Shaping a nanobody interface against a GntR family regulator

The target was a DNA-binding GntR family transcriptional regulator from Actinomadura: MSTLIYVADELAYPIDWDPTEYRYVQIANHIEKQIQDGVLTEGAALPAVPALAEEYGVARMTIKRAVEILVERGLVTVLRGRGTFVRRRG

The starting binder was a nanobody (VHH): QLQLVESGGGLVQAGGSMRLSCAASGSDIDDWTGWHRQAPGKQRELVAAINGGSIYYDDSVKGRFTISRDNTKNTVYLQMNSLKVEDTAVYYCARIEGRIPRARAYWGQGTQVTVSS

Here is the predicted structure of the unmutated complex.
């Protein structure tokens, strides 16, 4: 039996910056959650560094550091000249 | 505008089966669709999701629940087999649209699933 539809027009993954933690860690965690939830699927390309920097409101180097964390966590792979891609996980 | 219509909930005995449906209108294909559930006194949790050709299941439902998409429209199903009392919860359909980090979430009102022993 269907019920009344309730649609909330909110950000799916809001970010509330914690001033006591590095932004690149918070960005890495923000992206990781979306990978864990399947919003960013295996083999998907992340937006390019300049686009992510603009969307998050940070310097490009901050995004590069966040991507390095995601690589260290085994969540993404950087392919030079092609971009950053979500890794296949079992 | 995006609207989500959930259906299929109700009362079922443990070991039984139930199929939930989530029909969306006004959205494009291949967007992320997920089923969340919230049991009394617990936080809402993601149970299963489908996004294009990718599927996610929480460990607690793997092998018992199957998520699928009707290839002709924006309807996603959750087939729940071998139901347990601990599966009792309100089940919410959700869609996520847009690009990170500005993706938007849309929620249904939920449908009650009650599994009795």
């Amino acid at each position: 039996m269907s019920t009344l539809i309730y649609v909330a027009d909110e950000l799916a993954y809001p970010i509330d910056w914690d001033p006591t933690e590095y932004r690149y860690v918070q960005i890495a965690n923000h992206i990781e959650k979306q990978i864990q939830d399947g919003v960013l699927t295996e083999g998907a390309a992340l937006p390019a560094v300049p686009a992510l920097a603009e969307e998050y409101g940070v310097a490009r180097m901050t995004i590069k550091r966040a991507v390095e964390i995601l690589v260290e966590r085994g969540l993404v792979t950087v392919l030079r000249g092609r971009g950053t891609f979500v890794r296949r996980r079992g | 505008q995006l609207q989500l219509v959930e259906s299929g909930g109700g009362l079922v005995q443990a070991g039984g089966s139930m199929r939930l449906s989530c029909a969306a209108s006004g959205s494009d294909i291949d967007d992320w669709t997920g089923w969340h559930r919230q049991a009394p006194g617990k936080q809402r949790e993601l149970v299963a999701a489908i996004n294009g050709g990718s599927i996610y299941y929480d460990d607690s439902v793997k092998g018992r629940f199957t998520i699928s998409r009707d290839n002709t429209k924006n309807t996603v199903y959750l087939q729940m087999n071998s139901l347990k009392v601990e599966d009792t919860a309100v089940y919410y359909c959700a869609r996520i649209e847009g690009r990170i980090p500005r993706a938007r979430a849309y929620w249904g009102q939920g449908t009650q699933v009650t599994v009795s022993s």

Residues are numbered sequentially along each chain, not by an antibody scheme. All structures and binding outcomes described here were computed, and none came from an experiment.

The site combined the target's N-terminal loop, including D9 to Y13, a second loop from G38 to T41, and helical residues such as Q34, D37, E55 and Y56. The binder's CDR3 paired its backbone with target E10 and A12 and reached across to the helices. CDR1 and CDR2 met the stretch from target D37 to T41, while framework residues lay against the target's N terminus. Each round mutated the current lead, the best design up to that point.

Round 1 combined W32D and P101H. Binder W32, in CDR1, had hydrogen-bonded to the backbone of target D37 and rested on V39, while P101, in CDR3, lay against target E55 and Y56. The pair was predicted to impair binding severely. No reliable complex emerged, so neither the lost aromatic ring nor the lost proline could be singled out.

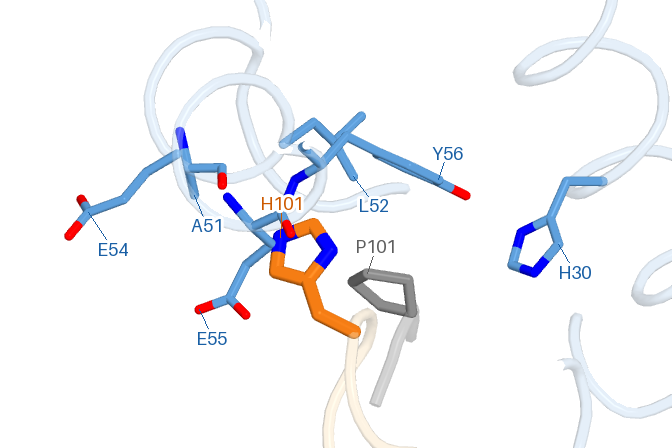
P101H overlaid on the earlier pose, with the old side chain gray, the new one orange and target residues, including L52, E55 and Y56, blue. The close-ups each come from a single predicted structure, whose polar contacts are dashed; the text follows the consensus of the predictions, so the two can differ.

Round 2 introduced A103P and A105I in CDR3. Binder A103 had formed a backbone hydrogen bond with target A12, and A105 had formed one with target E10 while touching A12. The variant scored far above the starting design and became the current lead. Both bonds survived, with P103 adding contact to target Y13 and I105 to target E10. Binder P101 gained a backbone hydrogen bond to target Q34 and contact with L52, although I100 left target Q34 and R102 lost its salt bridge to target E55. Proline restricts the backbone and isoleucine prefers an extended chain, so together they may have steadied the pairing while burying more surface.

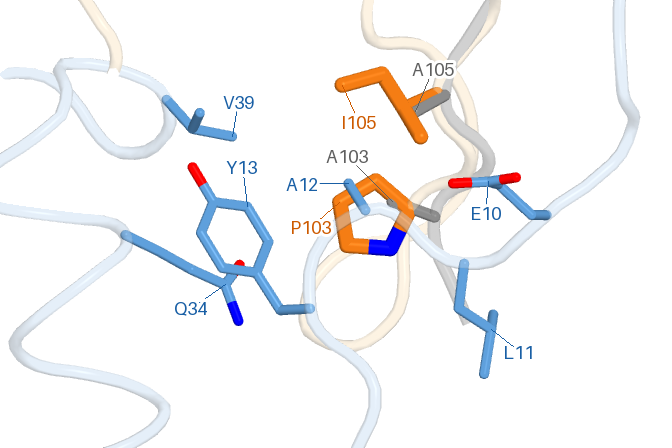
A103P and A105I beside target E10, L11, A12 and Y13.

Round 3 tested N51E in CDR2, where the asparagine had hydrogen-bonded to the backbone of target G38 and touched T41. The mutation was disfavored by the calculation. E51 only grazed target G38, V39 and T41, probably because a carboxylate, unlike an amide, cannot donate a hydrogen bond to a backbone carbonyl.

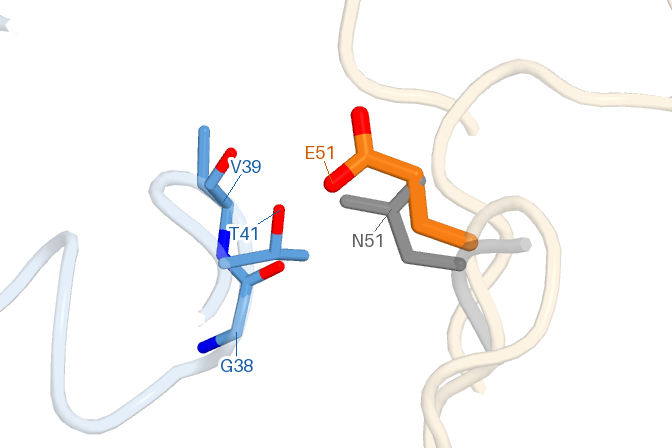
N51E near target G38, V39 and T41.

In round 4, P101W came with R102I. Binder P101 had bonded to target Q34 and nestled against L52, E55 and Y56, and R102 had touched target L11. The result was far inferior by the score, and the binder could not be placed with confidence. Tryptophan may have been too bulky for the proline's niche, but the two mutations were not separated.

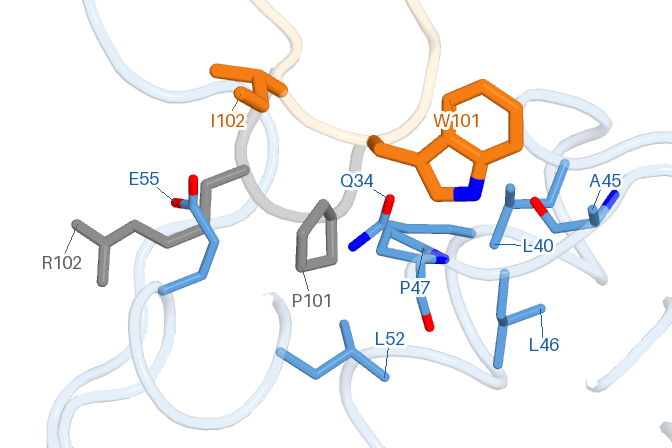
P101W and R102I overlaid on the earlier pose, near target Q34, L40, P47, L52 and E55.

Round 5 paired Y56F in the binder's CDR2 with R104K in CDR3. Binder Y56 had only brushed target Q36 and D37, while R104 lay along target D9 and L11. These mutations were predicted to diminish binding greatly. Both were chemically conservative, and with no dependable model of the complex, the contacts offered no explanation.

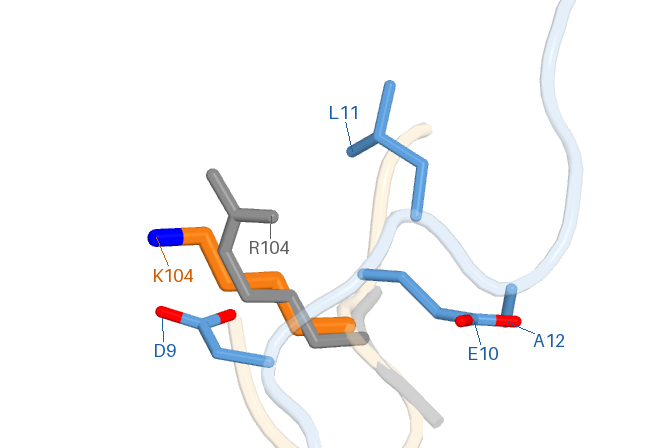
R104K beside target D9, E10, L11 and A12.

Round 6 made P101G and R104G, removing the ring that met target L52, E55 and Y56 and the long side chain that met target D9 and L11. The variant scored far below the current lead, and its binding arrangement was uncertain. Two glycines plausibly left CDR3 too flexible, besides taking away contact surface.

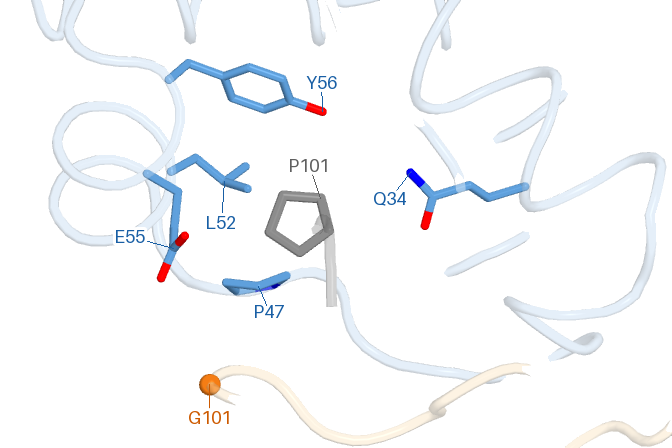
P101G overlaid on the earlier pose, near target Q34, L52, E55 and Y56.

Round 7 brought together W32Y and I96V. Binder W32 had engaged target D37 and V39, and I96, in CDR3, had touched target A12, Y13 and V39. The calculation strongly disfavored the pair. Y32 kept the hydrogen bond to target D37 and lay against G38 and V39, whereas V96 retained only target V39. The shorter side chain's loss of reach to the N-terminal loop seemed the likelier cause.

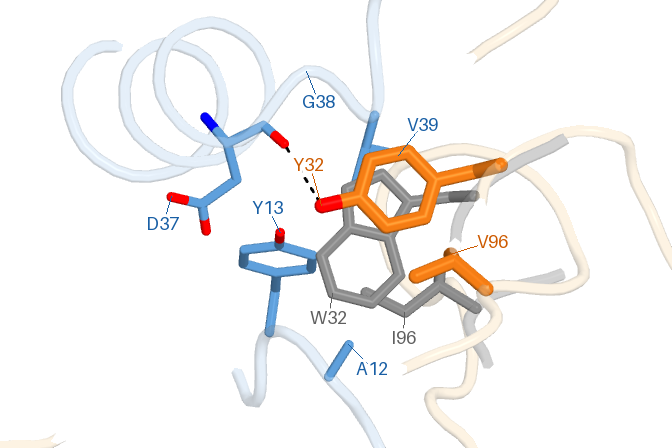
W32Y and I96V with target A12, Y13, D37, G38 and V39.

Round 8 tested P103Q and R104N. Binder P103 had paired with the backbone of target A12 and touched Y13, and R104 had contacted target D9 and L11. Binding was predicted to be greatly impaired, and no trustworthy complex was obtained. Losing the proline's constraint, the arginine's reach or both may have unsettled this stretch.

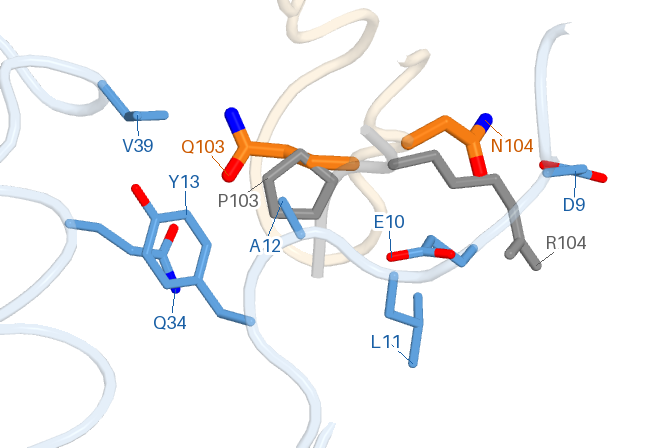
P103Q and R104N overlaid on the earlier pose, along target D9 to Y13.

Round 9 made the single mutation P101R, at the proline that bonded to target Q34 and touched L52, E55 and Y56. It scored far below the current lead. R101 contacted target I15, E55 and Y56, but left L52 and moved its backbone hydrogen bond to E55. Binder I100 took over the bond to target Q34, and binder R99 lost a salt bridge to target E55. The loop had apparently rearranged, which may have outweighed any benefit of a positive charge near the glutamate.

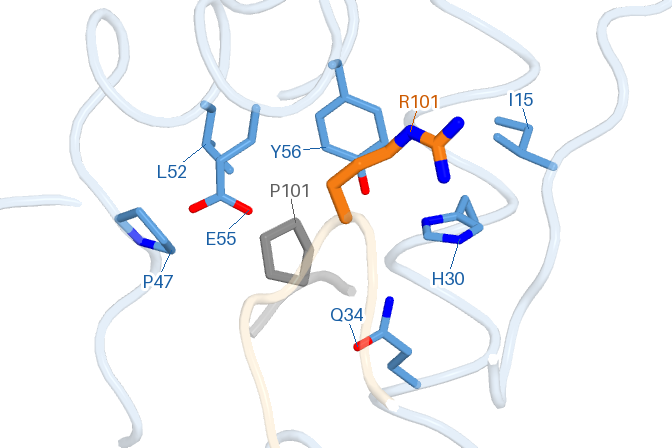
P101R among target I15, Q34, L52, E55 and Y56.

Round 10 tried W32Y alone, replacing the tryptophan that bonded to target D37 and rested on V39. The mutation was predicted to improve binding and joined A103P and A105I in the current lead. Y32 preserved both interactions and added target G38, suggesting that the smaller ring fitted this turn more closely. Since round 7 differed only by I96V, its decline could now be assigned to the valine.

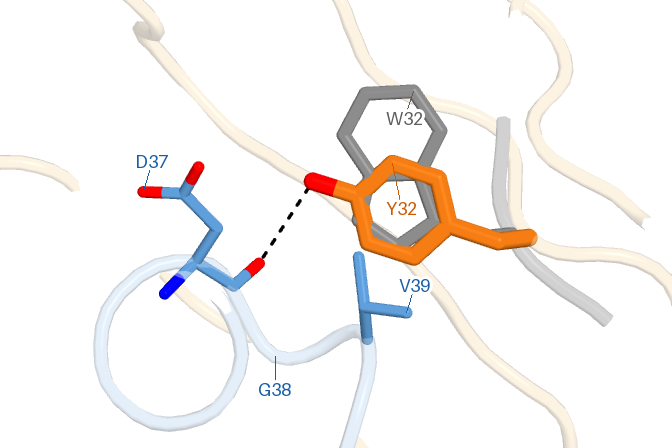
W32Y against target D37, G38 and V39.

Round 11 combined Y32M and P103N. The tyrosine had covered target D37 to V39, and the proline had met target A12 and Y13. By the score, the variant was much inferior, and it lacked a convincing bound position. Methionine has neither ring nor hydroxyl, and asparagine frees the backbone, so either could have been responsible.

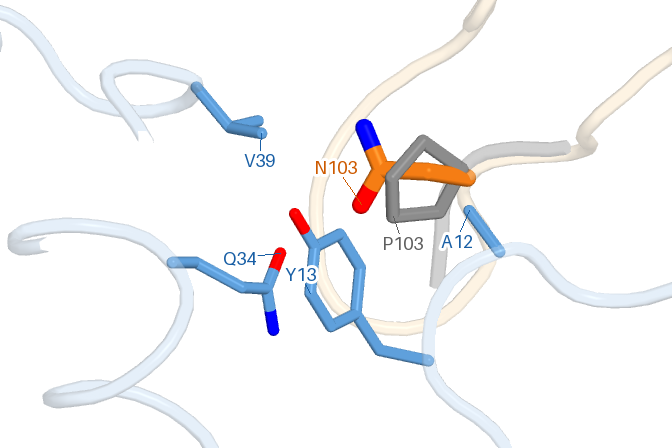
P103N near target A12, Y13, Q34 and V39.

Round 12 introduced I100F and R102F in CDR3. Binder I100 had touched target L40 and P47, and R102 had touched target L11. The pair was predicted to boost binding, and both were carried into the current lead. F100 kept the old contacts and added target I31, Q34 and L52, while F102 settled against target I15, H30 and Y56. Binder I96 lost target V39. The rings probably covered more nonpolar surface around the helices, though neither was tested alone.

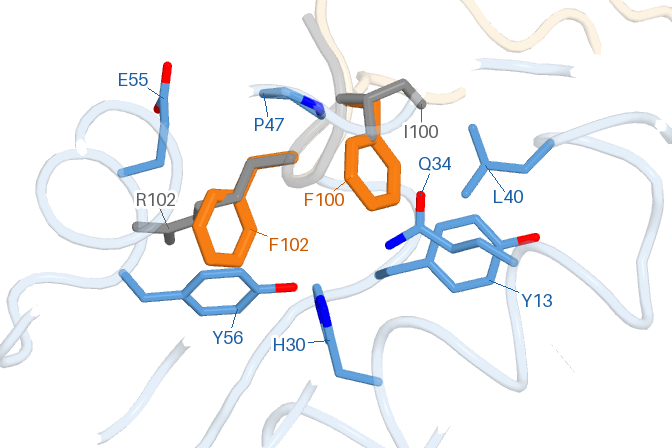
I100F and R102F among target H30, Q34, L40, P47 and Y56.

Round 13 made P101L and P103T, changing the proline beside target Q34, L52, E55 and Y56 and the one beside target A12 and Y13. This design was heavily disfavored by the calculation. Like R101 before it, L101 left target L52 and shifted its backbone bond to E55, while F102 lost target I15 and H30. T103 gained a hydrogen bond to the backbone of target Y13, but that apparently could not offset a change in loop shape.

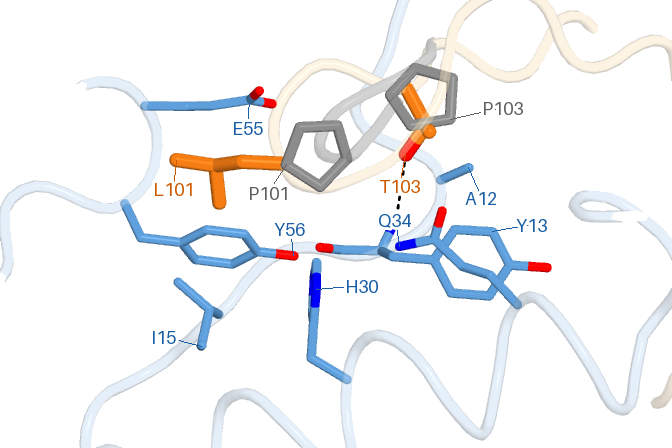
P101L and P103T with target A12, Y13, I15, Q34, E55 and Y56.

Round 14 tested I105K, where isoleucine had paired with the backbone of target E10 and pressed against E10 and A12. Lysine was predicted to diminish binding sharply. The backbone bond and the contact with target A12 remained, but the packing against E10 disappeared. Despite the acidic neighborhood, shape seemed to matter more than complementary charge.

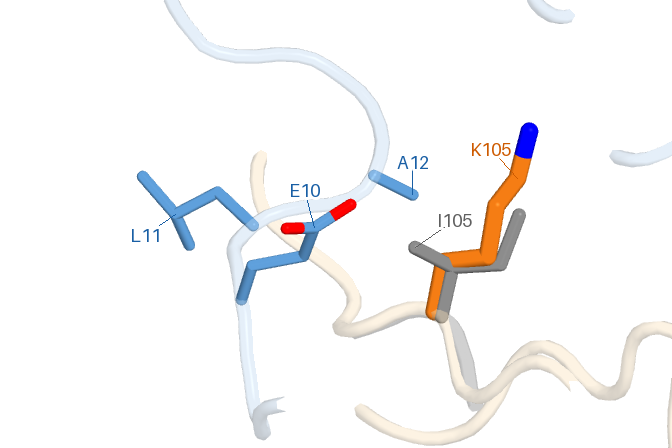
I105K beside target E10, L11 and A12.

In round 15, P103V replaced the proline that bonded to target A12 and leaned on Y13. The variant scored far below the current lead. V103 kept both interactions, so its own contacts did not explain the drop. Elsewhere, binder F100 lost target L52, Y106 lost target D9 and F102 gained target L11, hinting that the proline helped position the rest of CDR3.

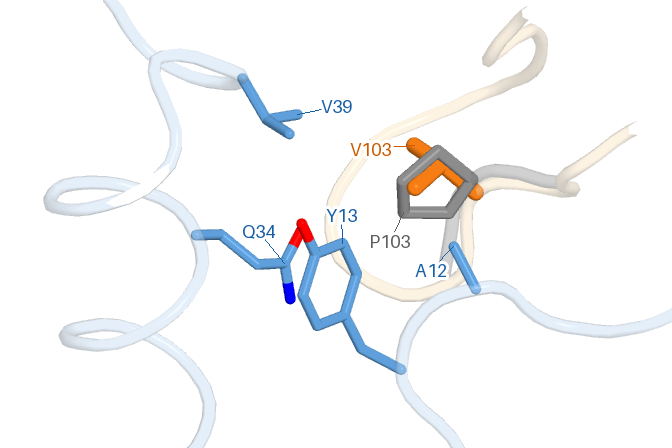
P103V near target A12, Y13, Q34 and V39.

Round 16 made I105L, exchanging the isoleucine against target E10 and A12 for its isomer. Leucine was far inferior by the score. Like lysine, it kept the backbone bond and the contact with target A12 but no longer packed against E10. Hydrophobicity alone thus seemed insufficient, and the branch at isoleucine's beta carbon, absent from both replacements, may have supplied the fit.

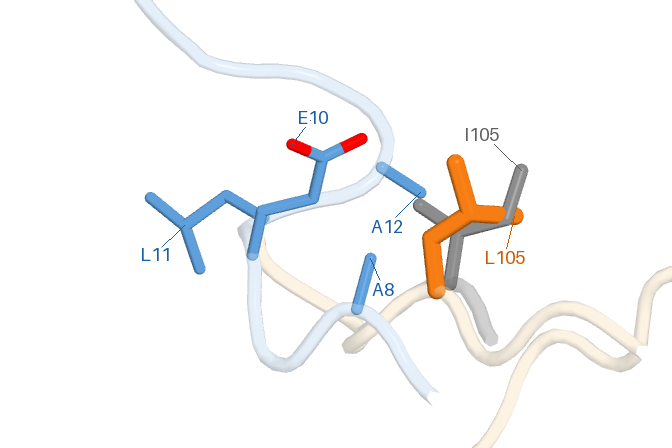
I105L beside target A8, E10, L11 and A12.

Round 17 paired Y32H with I96V. Binder Y32 had engaged target D37 to V39, and I96 had touched target A12 and Y13. Together the mutations were predicted to impair binding greatly. H32 still bonded to target D37 but lost G38, and V96 scarcely reached target A12 and V39. Binder P101 and Y106 also lost target L52 and D9, respectively. The valine was again a likely cause, leaving histidine's share unknown.

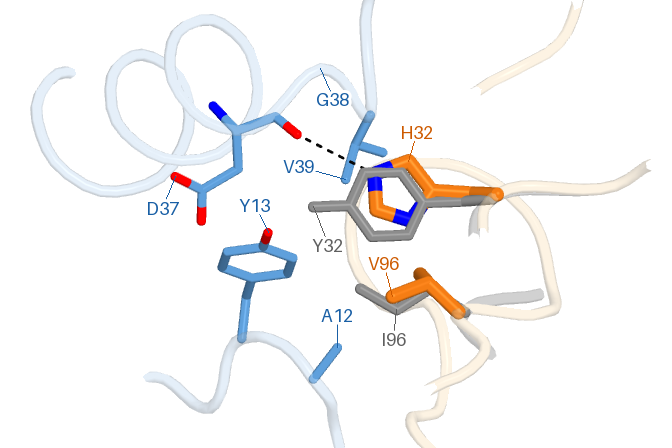
Y32H and I96V with target A12, Y13, D37, G38 and V39.

Round 18 tested A49Y in CDR2, where alanine had made only glancing contact with target D37. The calculation strongly disfavored it. Y49 lay against target D37 and G38, but binder Y32 lost its bond to target D37 and its contact with G38, and binder L46 also left target D37. The new ring probably crowded out its neighbors, at a cost that added CDR3 contacts did not repay.

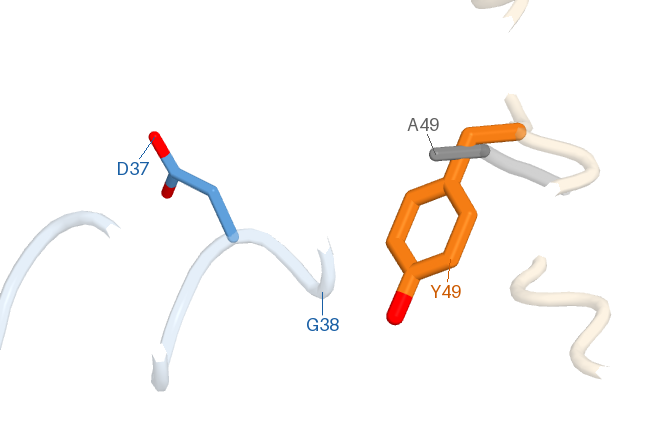
A49Y beside target D37 and G38.

The best design was the lead from round 12, which carried W32Y, I100F, R102F, A103P and A105I and scored far above the start: QLQLVESGGGLVQAGGSMRLSCAASGSDIDDYTGWHRQAPGKQRELVAAINGGSIYYDDSVKGRFTISRDNTKNTVYLQMNSLKVEDTAVYYCARIEGRFPFPRIYWGQGTQVTVSS

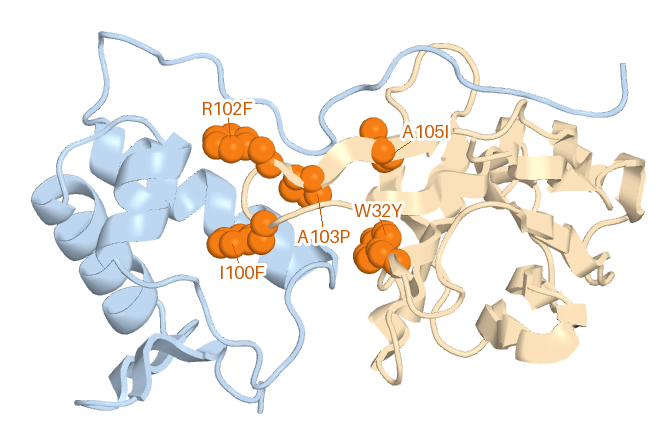
The final complex, with the target pale blue, the binder pale orange and the side chains that differ from the start as orange spheres.

Against this target, the predictions favored a constrained, largely nonpolar CDR3. One part paired its backbone with target A12 and E10 through P103 and the beta-branched I105, supported by I96, which was long enough to reach target A12 and Y13. The other presented the aromatic pair F100 and F102 to the helices, on either side of P101. Along target D37 to T41, the preferred binder residues were neutral hydrogen-bond donors, tyrosine at 32 and asparagine at 51, with a small side chain at 49 apparently leaving room for the tyrosine.

The predictions argued against replacing either CDR3 proline, shortening I96, putting leucine or lysine at 105, placing an acid at 51 or adding a bulky ring at 49. They also suggested keeping R104, although it was never changed alone. Added contacts tended to be favored only when the loop's arrangement and the existing hydrogen bonds to the target's backbone were preserved.